# A minibinder for the NADH:ubiquinone oxidoreductase 30 kDa subunit domain

The binder covers a surface with three parts: a helical patch rich in aromatic and aliphatic side chains, the face of a β-sheet, and a loop with exposed backbone. They belong to the target, an NADH:ubiquinone oxidoreductase 30 kDa subunit domain-containing protein from Eubacteriales. All structures and binding changes here are computer predictions of the interface, not measurements.

Target sequence: MEKMNDYLFKIEKVELLSVIMEKKNALWRLVQICCAMVNDQYEITYSFANGYEFENFRLIVDKDEEVPSISRVYNAAIFYENEMHELFGLNVSEIKTNLKDRLYRIDAQTPFKKEANE

Starting binder, 64 residues: MKLKFYVDDDGWRHIEFEDDDGDTVYVNAKIFEDKNGNEMLEKRNYELIDGKPILIFTRIIKIR

The binder has five strands. The first three meet target Phe79 in the helical patch and target Leu103 and Tyr104 in the loop. The fourth reaches target Tyr80, Glu83 and Leu87, and the fifth lies against target Gln32 and Cys34 in the sheet. Below, residues belong to the binder unless assigned to the target. Each round starts from, and is compared with, the best design so far.

## The target loop and helical patch

Round 1 pairs Arg13Val with Leu41Tyr, and the variant is predicted to bind more weakly. Arg13, on strand 2, normally hydrogen-bonds to the backbone of target Leu103 and Tyr104, while Leu41, on strand 4, rests against target Leu87 and Tyr104. Valine cannot supply those bonds and tyrosine may be too bulky, but there is no reliable structure to check either idea. Neither is kept.

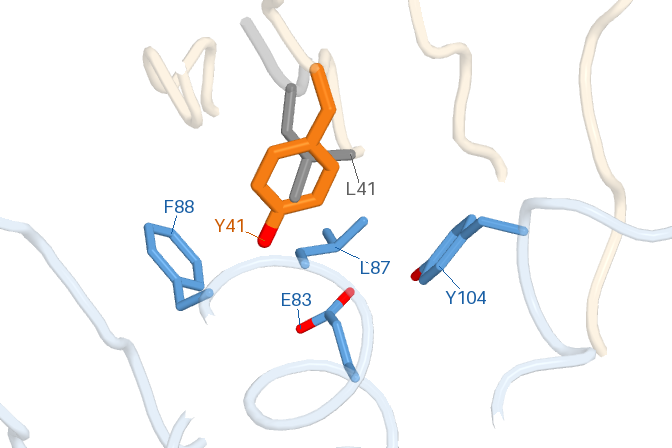
Leu41Tyr, with the old side chain in gray, the new one in orange, and target Glu83, Leu87, Phe88 and Tyr104 in blue. The close-ups each come from a single predicted structure, whose polar contacts are dashed; the text counts only contacts that most of the models share.

In round 2, Phe5Gln, Arg13Asp and Lys62Trp leave predicted binding about the same. Asp13 exchanges arginine's backbone bonds for a salt bridge to target Arg105, and Gln5, on strand 1, bonds to the backbone of target Arg102 and Leu103. The binder shifts, with loop residue Trp62 meeting target Lys113. The new contacts may offset the lost ones, and the starting design stays.

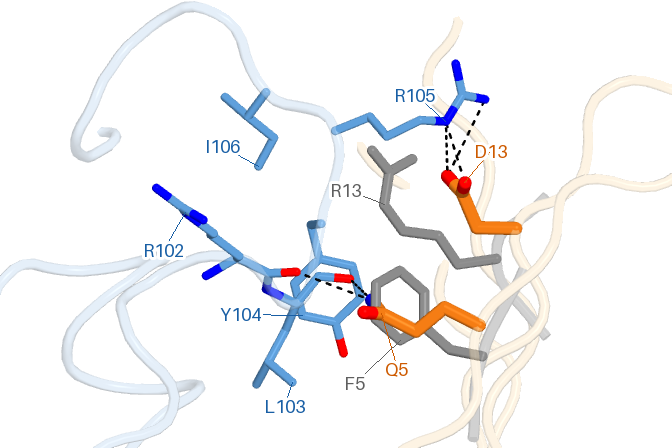
Arg13Asp and Phe5Gln beside target residues Arg102 through Ile106.

Round 3 brings Phe5Ile, Phe17Ile and Arg64Leu, which together are expected to hurt. The ring of Phe17, on strand 2, ordinarily covers target Ala76, Phe79 and Tyr80, whereas Phe5 only grazes the target and the terminal Arg64 has no lasting partner. Losing that ring is a plausible cause, although the variant cannot be placed with confidence. All three are dropped.

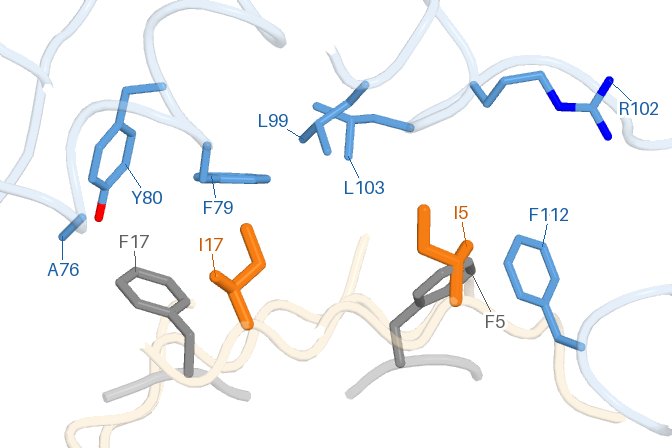
Phe17Ile and Phe5Ile with target residues including Ala76, Phe79, Tyr80 and Leu103.

## The target sheet and the binder's second strand

Arg59Thr, alone in round 4, is expected to help. On strand 5, the long arginine lying against target Cys34 gives way to a threonine that just brushes target Gln32 and Cys34. Elsewhere, Ile31 gains contact with target Leu87, and Glu39 loses its salt bridge to target Arg105. A compact, β-branched residue suits a strand and may let the surfaces settle together. This becomes the best design so far.

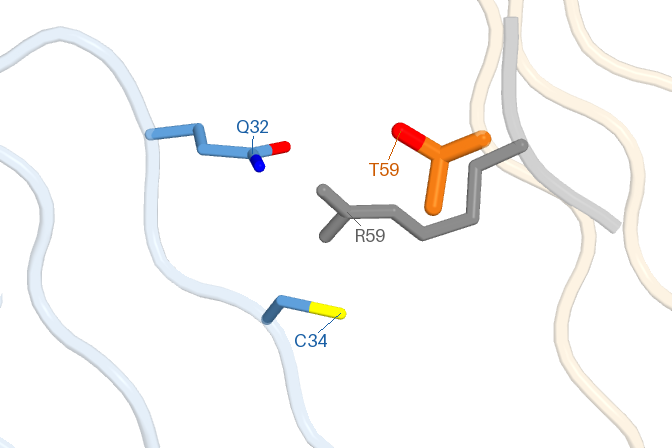
Arg59Thr opposite target Gln32 and Cys34.

Round 5 tests Glu16Val, and the design is predicted to bind more weakly. Neither side chain at this strand 2 position holds on to the target, yet the binder moves, separating Leu3 from target Phe79 and sliding Phe17 from target Ala76 to Ile78. Local contacts do not explain the result. Glu16 stays.

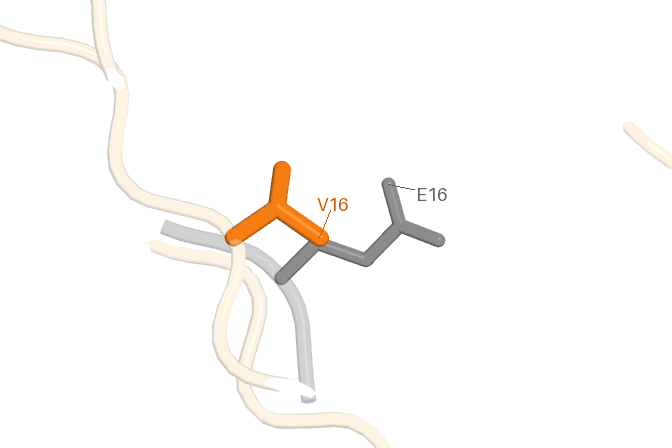
Glu16Val, with no target residue near enough to be drawn.

## Around target Tyr104 and Glu83

Phe5Val and Leu41Val, in round 6, are expected to hurt badly. Leu41 spans target Glu83, Leu87 and Tyr104, but the shorter valine scarcely reaches target Leu87. Val5 finds target Ile106, while Leu3 leaves target Phe79. A gap in the hydrophobic packing at position 41 seems likely, though the two effects cannot be separated. The pair is discarded.

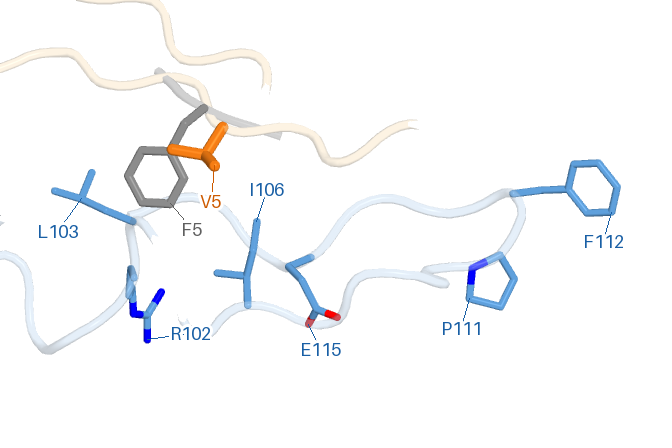
Phe5Val among target residues including Arg102, Leu103, Ile106 and Phe112.

With Phe5Leu, Glu16Ile and Lys62Gly, the round 7 variant is predicted to bind far more weakly. None of these positions has much direct contact before or after. The binder shifts, however, and loop residue Asp20 loses its hold on target Tyr74 and Asn75, as Asp19 and Val25 pick up contacts nearby. The cause may be indirect, and nothing is carried forward.

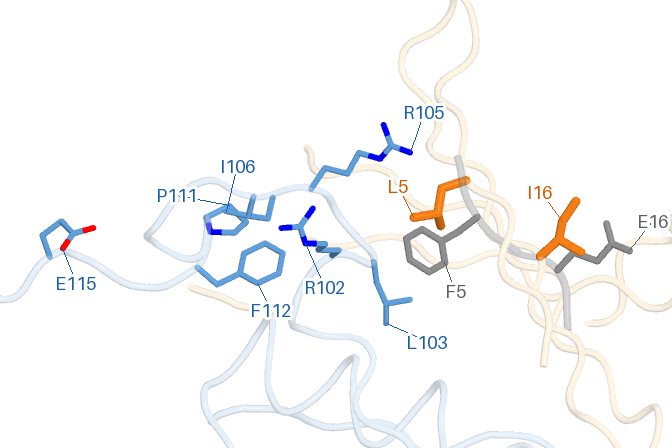
Phe5Leu and Glu16Ile, shown with target residues including Arg102, Leu103 and Arg105.

Round 8 combines Arg13Met and Lys43Gln, and much weaker binding is predicted. Methionine cannot reproduce arginine's hydrogen bonds to the target loop, and a neutral glutamine on strand 4 cannot keep lysine's salt bridge to target Glu83. Removing both polar anchors may be too much, but no dependable structure emerges to confirm it. Both original residues remain.

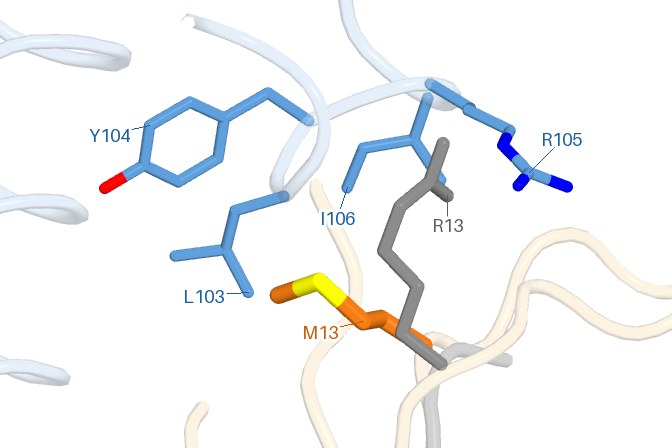
Arg13Met next to target Leu103, Tyr104, Arg105 and Ile106.

## The helical patch and its borders

Tyr6Asp and Asp20Gly make little predicted difference in round 9. Position 6, on strand 1, stays clear of the target. Glycine gives up Asp20's salt bridge to target Lys24 and its bonds to the backbone of target Asn75 and Ala76. Neighbouring Asp19 now hydrogen-bonds to target Asn75, which may compensate. The pair is not adopted.

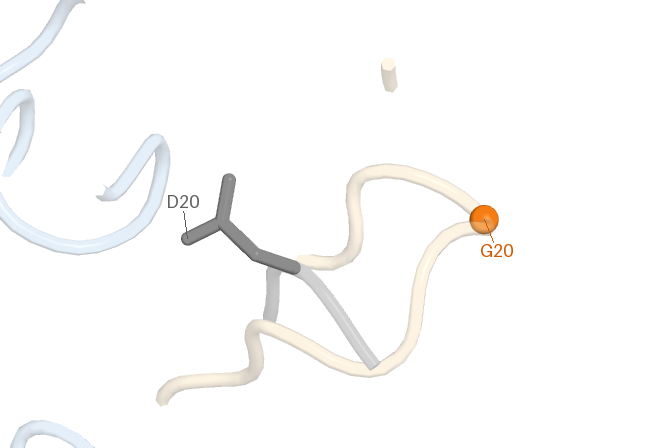
Asp20Gly, with the old binder laid onto the new pose and no target residue close enough to draw.

Round 10 introduces Leu3Ile, His14Arg and Phe57Tyr, a set expected to hurt. Ile3, on strand 1, keeps target Phe79 and adds target Leu99, while position 14, on strand 2, has no steady partner. On strand 5, Tyr57 trades packing against target Val31 and Gln32 for a bond to the backbone of target Val31. Asn45 loses its hydrogen bond to target Tyr80, and Ile31 parts from target Leu87. These losses may outweigh the gains, and the set is dropped.

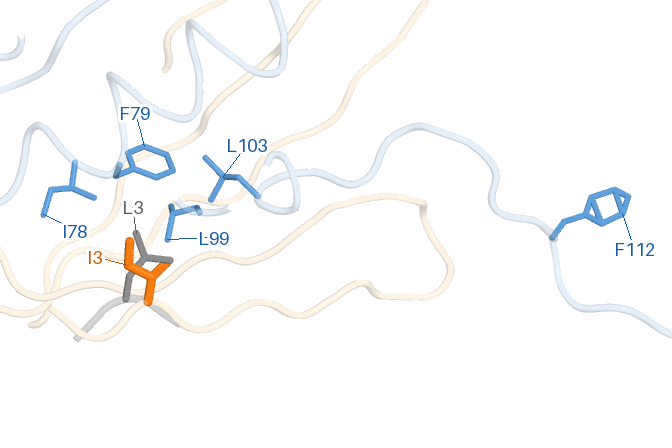
Leu3Ile near target Ile78, Phe79, Leu99, Leu103 and Phe112.

His14Tyr, Glu16Phe and Leu41Gln follow in round 11, giving a design predicted to bind much more weakly. Its placement is uncertain. Of the original residues only Leu41 contacts the target, and a polar amide would probably sit poorly between target Leu87 and Tyr104. Replacing Glu16 could also contribute, given round 5. None is retained.

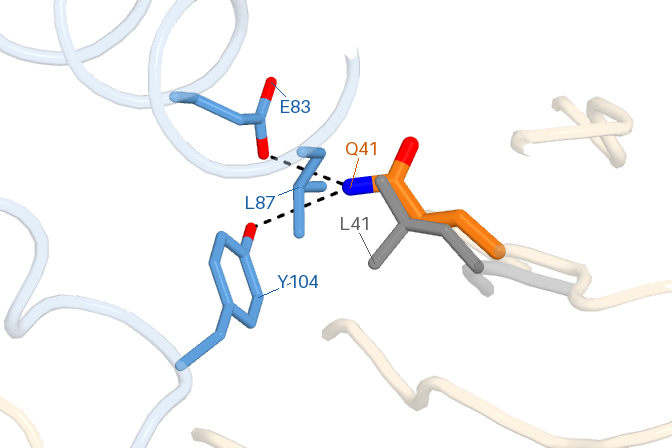
Leu41Gln facing target Glu83, Leu87 and Tyr104.

## The binder's fifth and third strands

Round 12 makes the single substitution Phe57Met, with predicted binding essentially unchanged. The flexible methionine keeps the contacts with target Val31 and Gln32 and extends to target Phe54, and Lys43 gains a hydrogen bond to target Gln32. Meanwhile Arg64 approaches the like-charged target Arg105, which may cancel any benefit. The best design so far keeps Phe57.

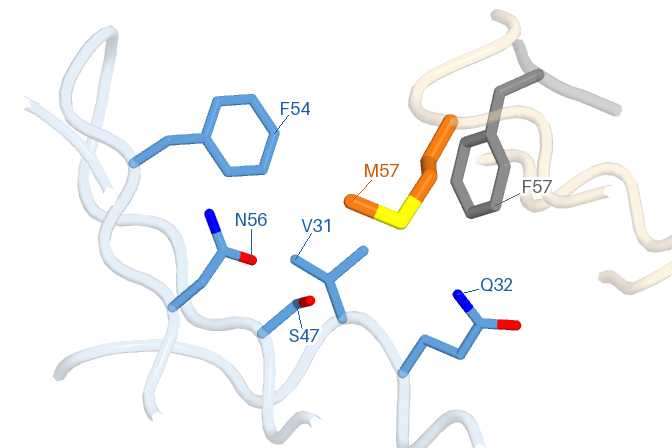
Phe57Met against target Val31, Gln32, Ser47, Phe54 and Asn56.

In round 13, Glu16Trp, Ala29Trp and Ile31His are expected to hurt severely. On strand 3, Ala29 and Ile31 normally sit against target Tyr104, with Ile31 also touching target Leu87. Tryptophan may overfill alanine's space, and histidine brings polarity to a hydrophobic spot. With no trustworthy structure and Glu16 also changed, the cause stays open. The variant is set aside.

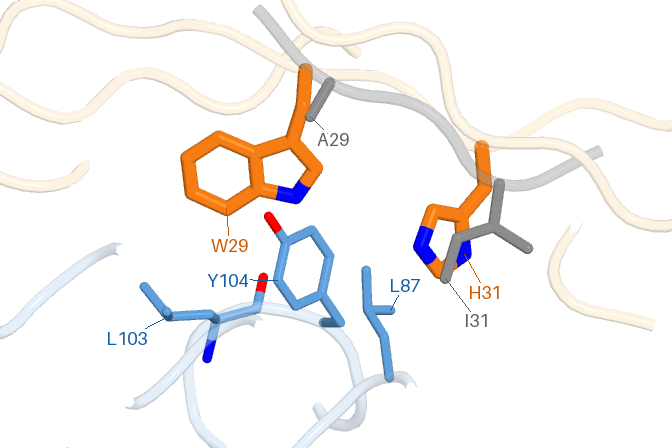
Ile31His and Ala29Trp beside target Leu87, Leu103 and Tyr104.

Round 14 adds three aromatics, Leu3Tyr, Asp20Trp and Val27Trp, and the prediction is far weaker binding. Tyr3 and strand 3 residue Trp27 both keep contact with target Phe79, adding target Ala116 and Tyr80 respectively. Trp20 leans on target Asn75 without aspartate's polar bonds, and Ile31 loses target Leu87. Since round 9 tolerates the loss of Asp20, excess bulk is a plausible explanation. All three are rejected.

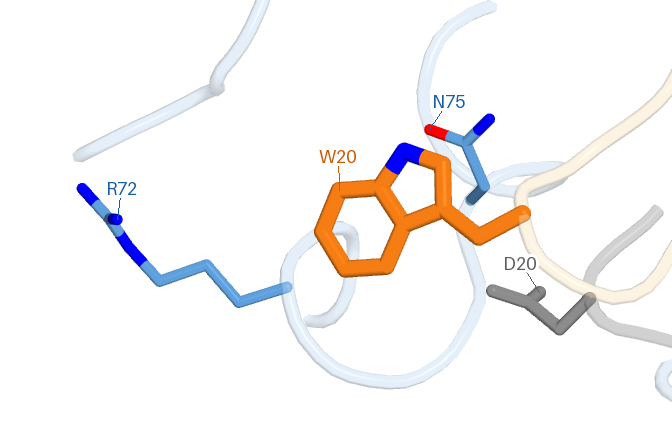
Asp20Trp near target Arg72 and Asn75, with the old binder laid onto the new pose.

Phe57Tyr returns by itself in round 15 and is expected to hurt. The ring still rests on target Val31 and Gln32, and the residue now hydrogen-bonds to both. As in round 10, though, the bond from Asn45 to target Tyr80 disappears. The added hydroxyl may disturb a polar arrangement worth more than its own bonds, and it is not kept.

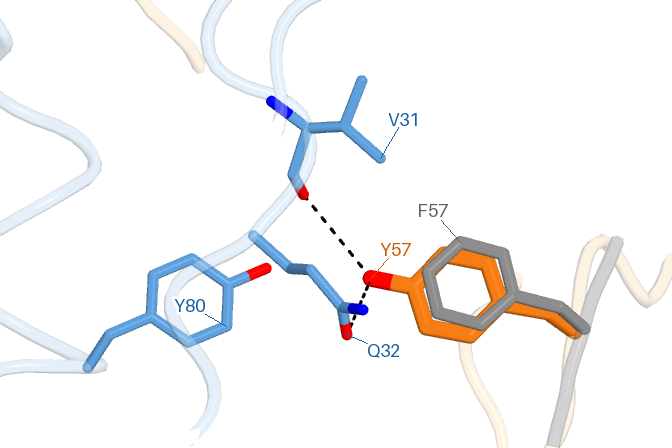
Phe57Tyr with target Val31, Gln32 and Tyr80.

## The margins of the interface and the target sheet

Round 16, Tyr46Phe, is expected neither to help nor to hurt. This strand 4 position makes no sustained contact with the target in either form, so its hydroxyl appears unimportant to the interface. Tyr46 stays.

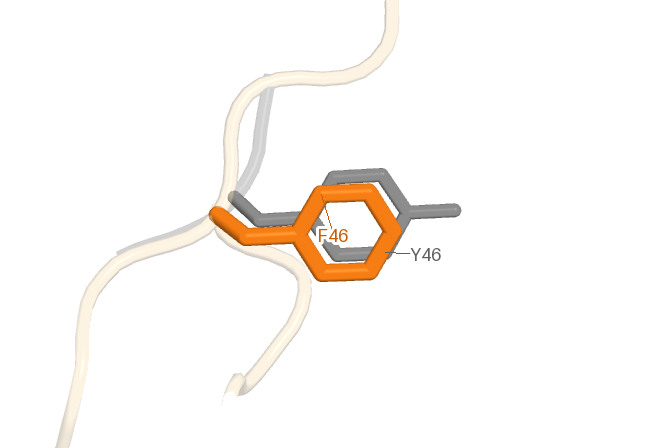
Tyr46Phe, with no target residue within drawing range.

Round 17 combines Phe5Gln, Asp19Ala and Ile61Pro, and the design is predicted to bind far more tightly. Gln5 bonds to the backbone of target Leu103, and Ala19, at the end of strand 2, settles against target Asn75. In the loop after strand 5, Pro61 keeps isoleucine's contacts with target Cys34 and Phe88 and adds target Ala36. The binder shifts, bringing Ile15 onto target Tyr104 and Phe17 onto target Ile78, while some contacts, including Arg13's bond to target Leu103, lapse. Proline may stiffen the loop and alanine may allow a closer approach, but neither is tested alone. All three enter the best design so far.

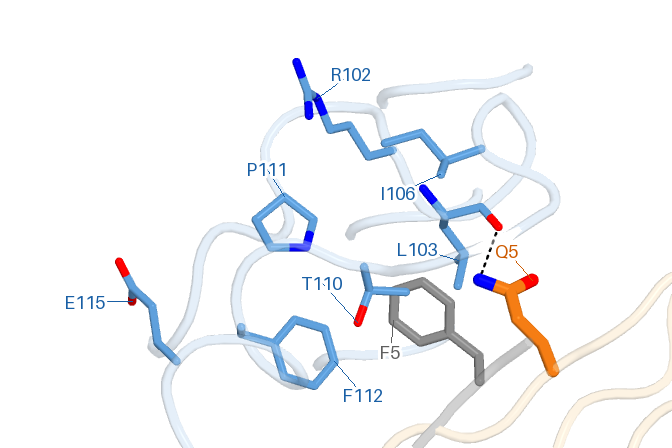
Phe5Gln among target residues including Arg102, Leu103, Ile106 and Phe112.

Gln5Phe and Phe57Met, in round 18, are expected to help. The restored Phe5 gives up the backbone bond and only skims target Arg102 and Leu103, so Gln5 appears dispensable. Met57 reaches beyond target Val31 and Gln32 to target Ser47 and Phe54, and Lys43 gains hydrogen bonds to target Gln32 and the backbone of target Ile33. Because Phe57Met is neutral in round 12, the gain could reflect the shifted binder, the return of Phe5, or both. Both substitutions are kept.

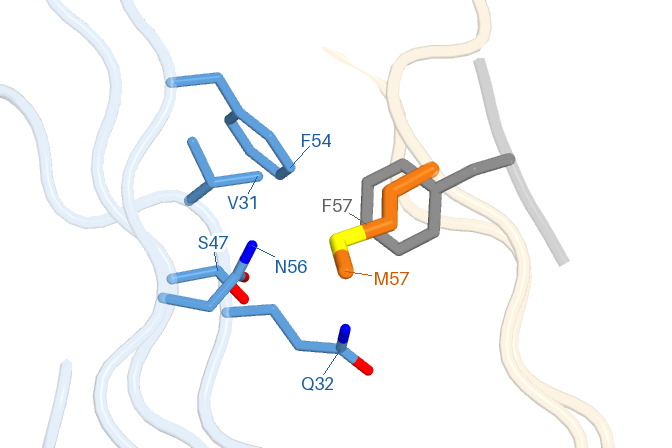
Phe57Met surrounded by target Val31, Gln32, Ser47, Phe54 and Asn56.

## The whole interface

The round 18 design is the best overall. It differs from the start by Asp19Ala, Phe57Met, Arg59Thr and Ile61Pro, is predicted to bind far more tightly, and has a confidently modelled interface.

Final binder: MKLKFYVDDDGWRHIEFEADDGDTVYVNAKIFEDKNGNEMLEKRNYELIDGKPILIMTTIPKIR

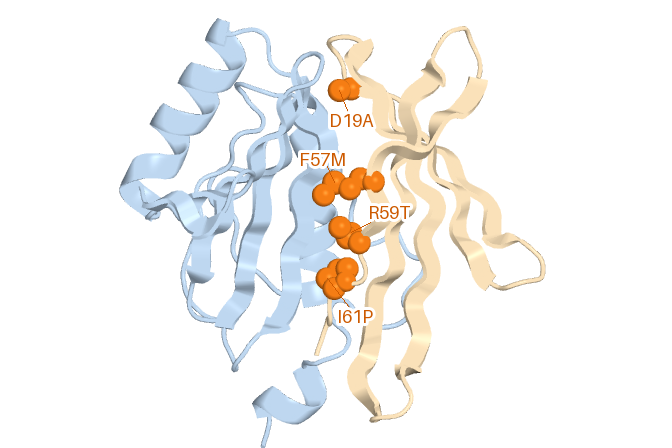
The final complex, with the target in pale blue, the binder in pale orange, and side chains that differ from the start as orange spheres.

The predictions favor a closely fitted hydrophobic centre: Ile15, Phe17 and Val25 around target Phe79, a small Ala29 against target Tyr104, and medium-sized aliphatic Ile31 and Leu41 across target Leu87 and Tyr104. Polar side chains anchor this centre, with Arg13 on the target loop's backbone, Lys43 at target Glu83 and Gln32, Asn45 at target Tyr80, and Glu47 at target Arg29. Over the target sheet they favor nonpolar methionine or phenylalanine at 57 and a compact threonine at 59. Pro61 there and Ala19 beside target Asn75 are supported only in combination.

The clearest things to avoid, each predicted to weaken binding by itself, are tyrosine at 57 and valine in place of Glu16. Evidence from combined substitutions also argues against making Leu41 smaller, larger or polar, crowding strand 3 with tryptophan, or removing Arg13's hydrogen bonds without supplying other polar contacts to the target loop.